The binder covered a surface of an Apibacter acyl-CoA thioesterase where strands run beside a helix, presenting hydrophobic side chains, exposed backbone and a few charges.

Target sequence, possibly a single domain: MLYQAKRWVRPEDLNPHNTLFAGRLLDWVNEQIGIATVVHLKNNKFAARNISNINFLSPARSGEVIEIGVEMINMGKSSITFKAEVFNYSTQKKMLTIDKIIMVCLDDGGNPIPHGLIF

Starting design, a 69-residue minibinder: SIEEEIKRLKAILKELKKAEKILDRELDVRAENGDWNMDIMNGIAFTLFKVKYAISETEYEIKELEAML

Predicted structure:
Amino acid sequence: MLYQAKRWVRPEDLNPHNTLFAGRLLDWVNEQIGIATVVHLKNNKFAARNISNINFLSPARSGEVIEIGVEMINMGKSSITFKAEVFNYSTQKKMLTIDKIIMVCLDDGGNPIPHGLIF
Amino acid sequence: SIEEEIKRLKAILKELKKAEKILDRELDVRAENGDWNMDIMNGIAFTLFKVKYAISETEYEIKELEAML
Repeated sequence: MLYQAKRWVRPEDLNPHNTLFAGRLLDWVNEQIGIATVVHLKNNKFAARNISNINFLSPARSGEVIEIGVEMINMGKSSITFKAEVFNYSTQKKMLTIDKIIMVCLDDGGNPIPHGLIF
Repeated sequence: SIEEEIKRLKAILKELKKAEKILDRELDVRAENGDWNMDIMNGIAFTLFKVKYAISETEYEIKELEAML
């Protein structure tokens, strides 16, 4: 299942070199991963276990439209594994890829619990 | 000089890679010990995301400067 958000890069999102601030991009990506986790688990208690194989590929500039995609690729008993990609529609280039993000479902006591989902 | 800037960036890169290893290890240690405080683990994971970005940027800049020699 794919979770997507499209964003317009605004002048206020830019660094002095007229490209999208890295901090802004990373915040948006992190937000989308959190949203995908909450929507899938129907639970706001989770911990990030791992984030690996991150590739930073190309920039975005003012007025360009980007898409932040997060896709579930695997499940464990208590965990969901996602991949992520940021695509620039204006340049037709990938901006960022993340091969693996592992999120672990927690109970109110902070212990891993089965999420009960079937992959 | 270009060489001096390369040397400074390589020193920065070395420290960033150390931080990356410590943060990766801390996630493993906490999981192994059953310590799943989500604010701490998610804070570590997001910091790790930023450190990986800084490593990538530093490596790119070193390569650009080396190409100028």

The binder's second helix made most of the contacts, joined by its first helix and the connecting loop. Nothing was measured experimentally: all structures and binding outcomes were computational predictions.

## Variant 1: Y60F

I'd call Y60F neutral for predicted binding. Neither ring made steady contact with the target from this second-helix position, so removing the hydroxyl apparently changed little. The starting sequence remained the working design.

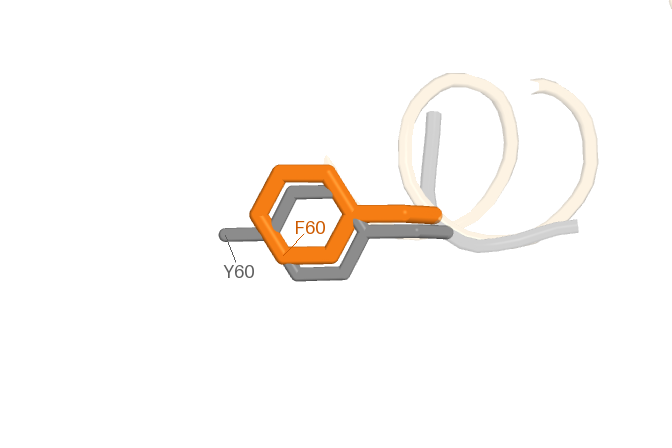
Y60F, with no target residue near enough to draw; close-ups show old side chains in gray, new ones in orange and target residues in blue. The close-ups each come from a single predicted structure, whose polar contacts are dashed; the discussion ignores those that don't recur across predictions.

## Variant 2: W36L

The W36L mutant was predicted to bind far less avidly than the working design. The loop tryptophan had rested against target A47, R49, V104, L106 and P112, whereas the mutant could not be placed reliably. Leucine was probably too small to span that patch, and I kept W36.

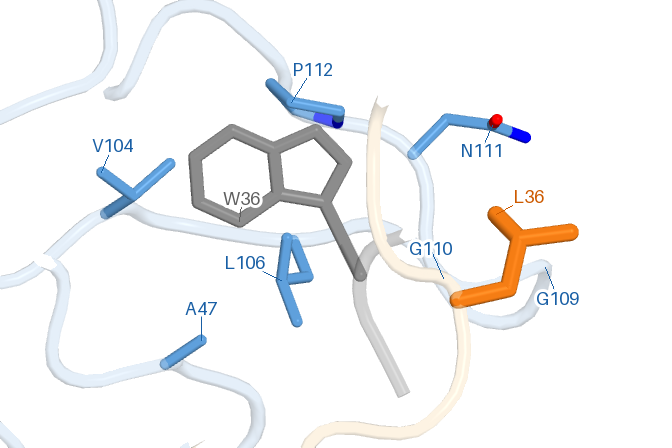
W36L, overlaid on the earlier design's pose, with target A47, V104, L106 and P112.

## Variant 3: L27K, M38A, K52F

With L27K, M38A and K52F in place, modelled binding was worse. Binder L27 had grazed target A48 and R49, M38 had met target K45, and K52 had met target I54. No dependable placement emerged, and the loss could not be assigned to one mutation. None was kept.

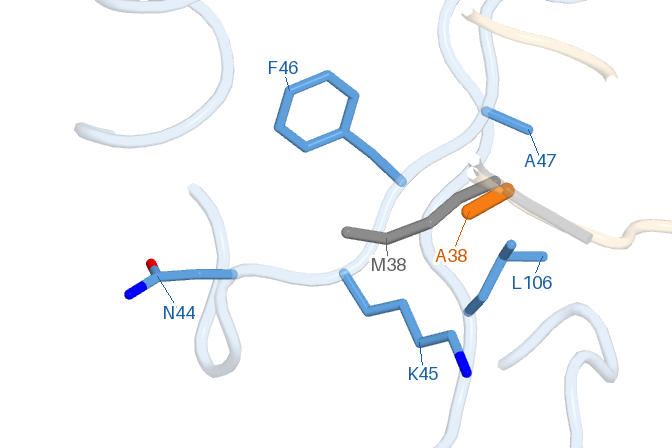
M38A with target N44, K45, F46, A47 and L106.

## Variant 4: S56Y

My read on S56Y: probably no real difference in computed affinity. Tyrosine lay against target F56, as the second-helix serine had, while binder F49 lost contact with that residue. The extra bulk found no new partner, and serine stayed.

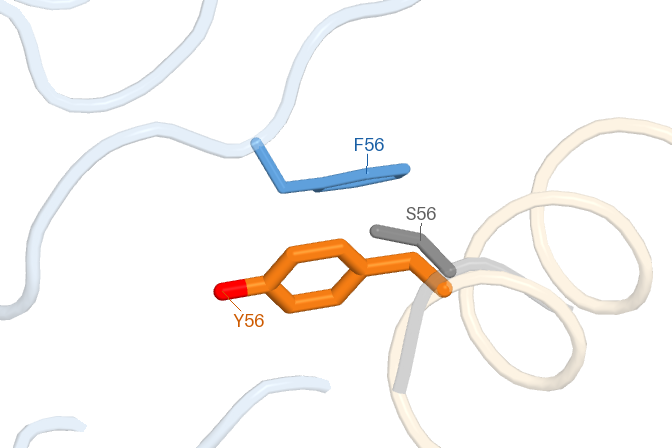
S56Y with target F56.

## Variant 5: L27W

L27W came out neutral for predicted binding. Where the first-helix leucine had only brushed target A48 and R49, tryptophan packed against both and hydrogen-bonded to the A48 backbone. Binder D24 gained a salt bridge to target R49, but binder A31 and W36 lost touch with that arginine. The gains and losses may have cancelled; I kept leucine.

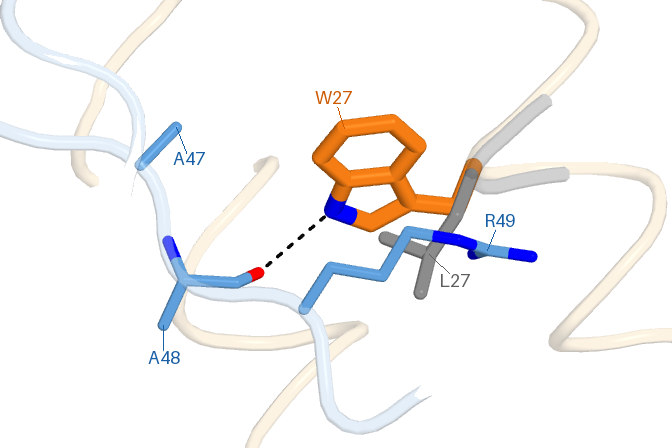
L27W with target A47, A48 and R49.

## Variant 6: L27D

The L27D mutant was expected to bind much as the working design did. Aspartate formed a salt bridge with target R49 and a hydrogen bond to the target N50 backbone, while binder A31 lost its contact with R49. The cost of stripping water from a charge may have offset the new bonds. Leucine stayed again.

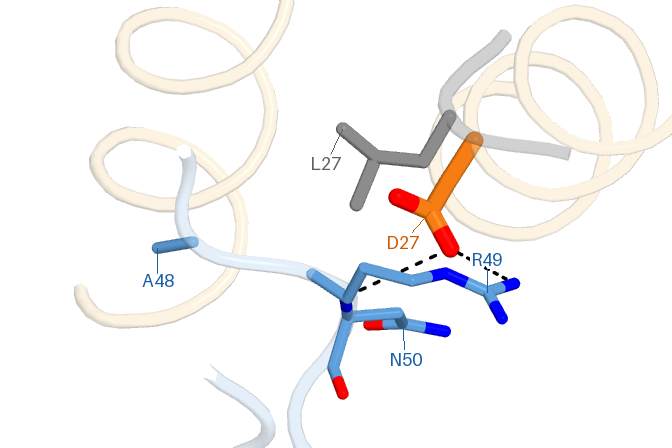
L27D with target A48, R49 and N50.

## Variant 7: F46Y

With F46Y in its second helix, the binder was predicted to bind better. Phenylalanine had lain against target L26, D27 and N30. Tyrosine kept the N30 contact and hydrogen-bonded to D27, while binder K50 reached target L26. A hydroxyl plausibly suited the acidic neighbor better than a bare ring edge. This became the working design.

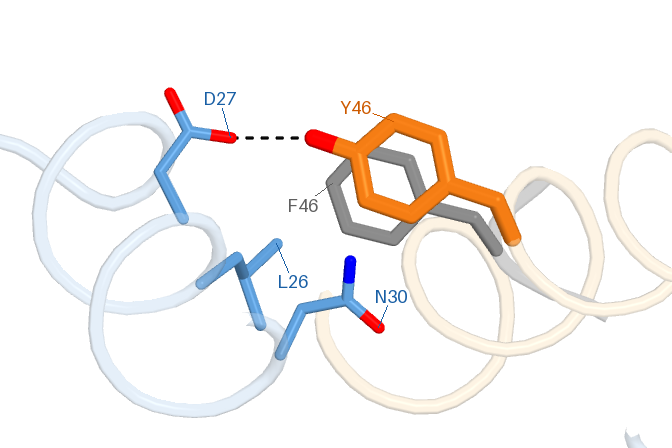
Binder F46Y with target L26, D27 and N30.

## Variant 8: Y46M

I read Y46M as a probable loss in computed affinity. Methionine still touched target N30 but lacked the hydrogen bond to target D27, a likely part of the cost. Binder K50 also let go of target L26, and binder K52 of target I51. The working design kept tyrosine.

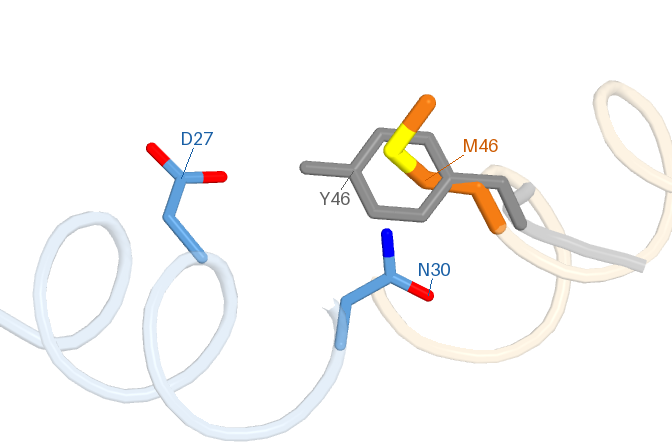
Y46M with target D27 and N30.

## Variant 9: I12E, Y46M, Y60F

I'd call I12E, Y46M and Y60F together a winner for predicted binding. Position 12, in the first helix, had no stable target contact before or after. M46 again gave up the bond to target D27. Binder Y60 by now lay against target F56 and L57, and F60 did likewise. These contacts did not explain the gain, and no single mutation could be credited. All three were carried forward.

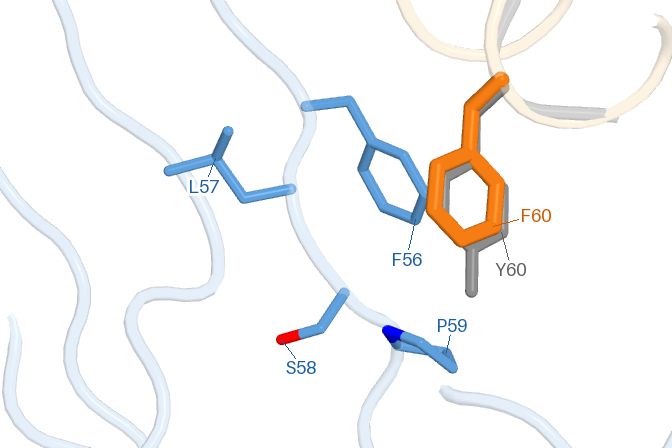
Y60F with target F56, L57, S58 and P59.

## Variant 10: E57W

The E57W mutant was modelled as binding about as well as the working design. Both side chains leaned on target F56 from the second helix, and the larger ring reached nothing new. Glutamate stayed.

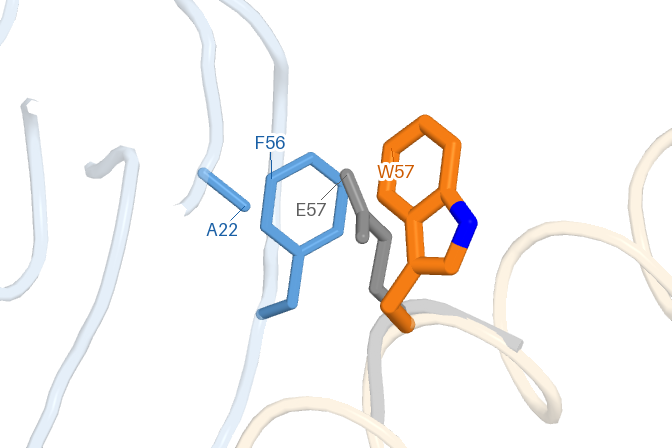
E57W with target A22 and F56.

## Variant 11: F60K

With F60K in place, predicted binding was far worse. Phenylalanine had covered target F56 and L57, whereas lysine only skimmed F56. A flexible, charged chain was probably a poor substitute for a ring on this hydrophobic patch. I kept F60.

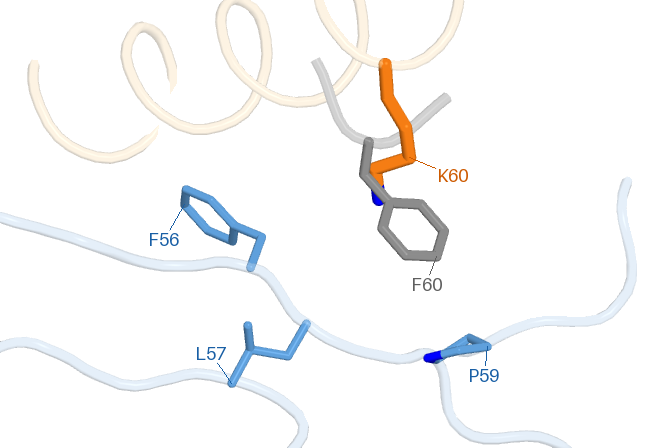
F60K with target F56, L57 and P59.

## Variant 12: A45F

My read on A45F: probably a gain in computed affinity. The second-helix alanine had scarcely reached target A48 and I51. Phenylalanine settled against both, plus target N50 and I101, and binder L48 also met I51. The ring appeared to fill unused space, and it joined the working design.

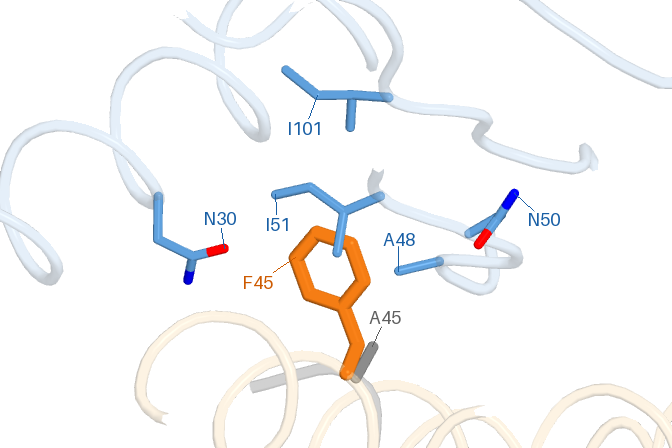
A45F with target N30, A48, N50, I51 and I101.

## Variant 13: S56L

S56L was a heavy loser for predicted binding. In this working design, serine hydrogen-bonded to the backbone of target I54 and F56. Leucine touched the same stretch but could not make those bonds. Serine had lacked them when S56Y was tried, which may explain why that mutation was tolerated. I kept S56.

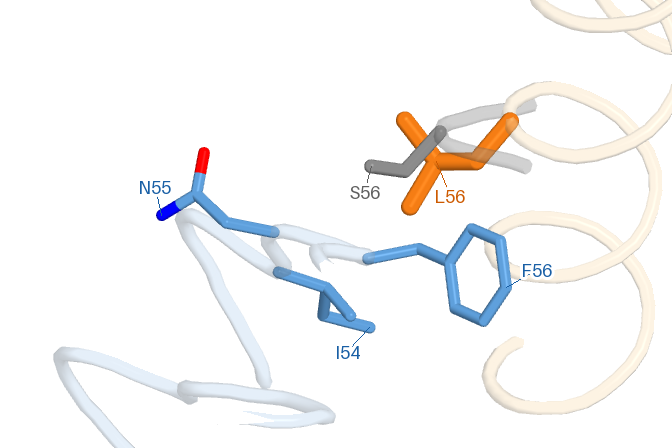
S56L with target I54, N55 and F56.

## Variant 14: N42L, F45I, E57I

The mutant carrying N42L, F45I and E57I was expected to bind far less avidly. Binder N42, in the second helix, had hydrogen-bonded to the backbone of target F46 and A48; leucine made no lasting contact. I45 retained target A48 and N50 but lost I51 and I101, while I57 still met target F56. Lost bonds and lost packing could both have contributed. None was kept.

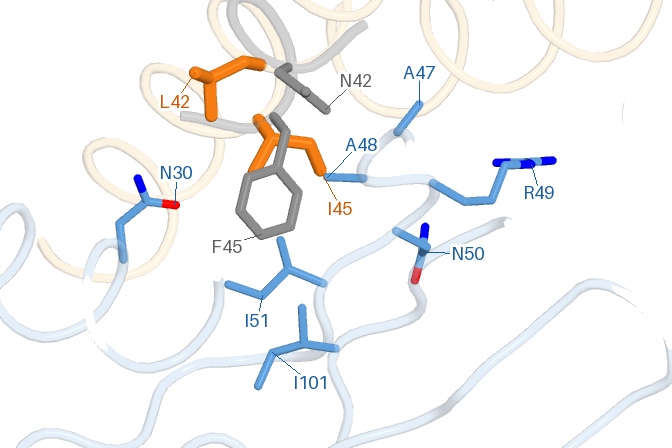
F45I and N42L with target A47, A48, N50, I51 and I101.

## Variant 15: F45L

With F45L alone, modelled binding was far worse. Leucine preserved the contacts with target A48, N50 and I51 but fell short of I101. Hydrophobicity alone seemed insufficient without the ring's reach and flat shape. F45 stayed.

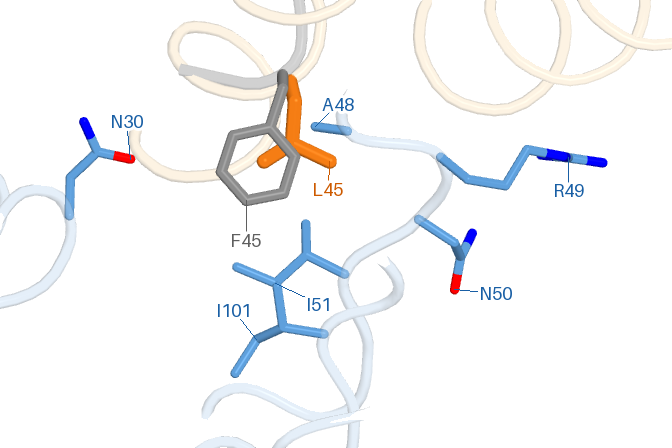
F45L with target A48, N50, I51 and I101.

## Variant 16: L27D, A31E, Y53W

I read L27D, A31E and Y53W together as a probable large loss in computed affinity. In the first helix, D27 only grazed target R49 and N50, while E31 added a salt bridge to R49, which alanine had simply touched. In the second, W53 kept most of tyrosine's partners but traded target L26 for M95. Binder W36 also lost target A47 and L106. Disturbed packing may have outweighed the salt bridge, though no mutation could be singled out. None was kept.

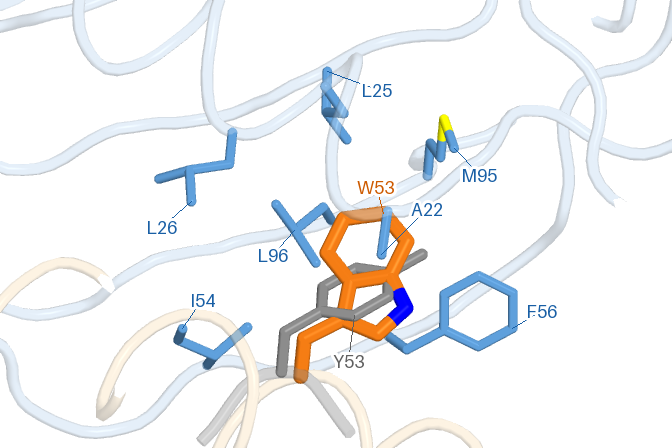
Y53W with target A22, L25, L26, F56, M95 and L96.

## The final design

The best design was variant 12: SIEEEIKRLKAELKELKKAEKILDRELDVRAENGDWNMDIMNGIFMTLFKVKYAISETEFEIKELEAML

It differed from the start by I12E, A45F, F46M and Y60F. Its predicted binding was far better, and its interface was modelled with confidence.

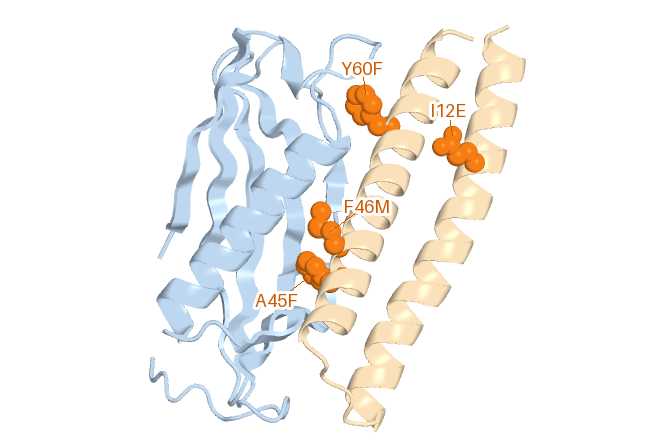
The final complex, with the target pale blue, the binder pale orange and side chains that differ from the start as orange spheres.

## What this target wants

The predictions favored aromatic rings on the target's hydrophobic patches: binder W36 over target V104, L106 and P112, binder F45 reaching target I101, and binder F60 against target F56. Binder F49 and Y53 covered the area around target L26, and binder D28 paired with target R49, though none of these was mutated alone.

Along the exposed strand backbone, the predictions favored small hydrogen-bonding side chains: binder S56 and, less certainly, N42. At binder position 46, tyrosine facing target D27 beat phenylalanine and methionine in single comparisons, although the best design carried methionine.

The predictions argued against shrinking binder W36 or F45 to leucine, putting lysine at position 60, or replacing a backbone-bonded side chain with a hydrophobic one. Extra salt bridges to target R49 came with no predicted gain.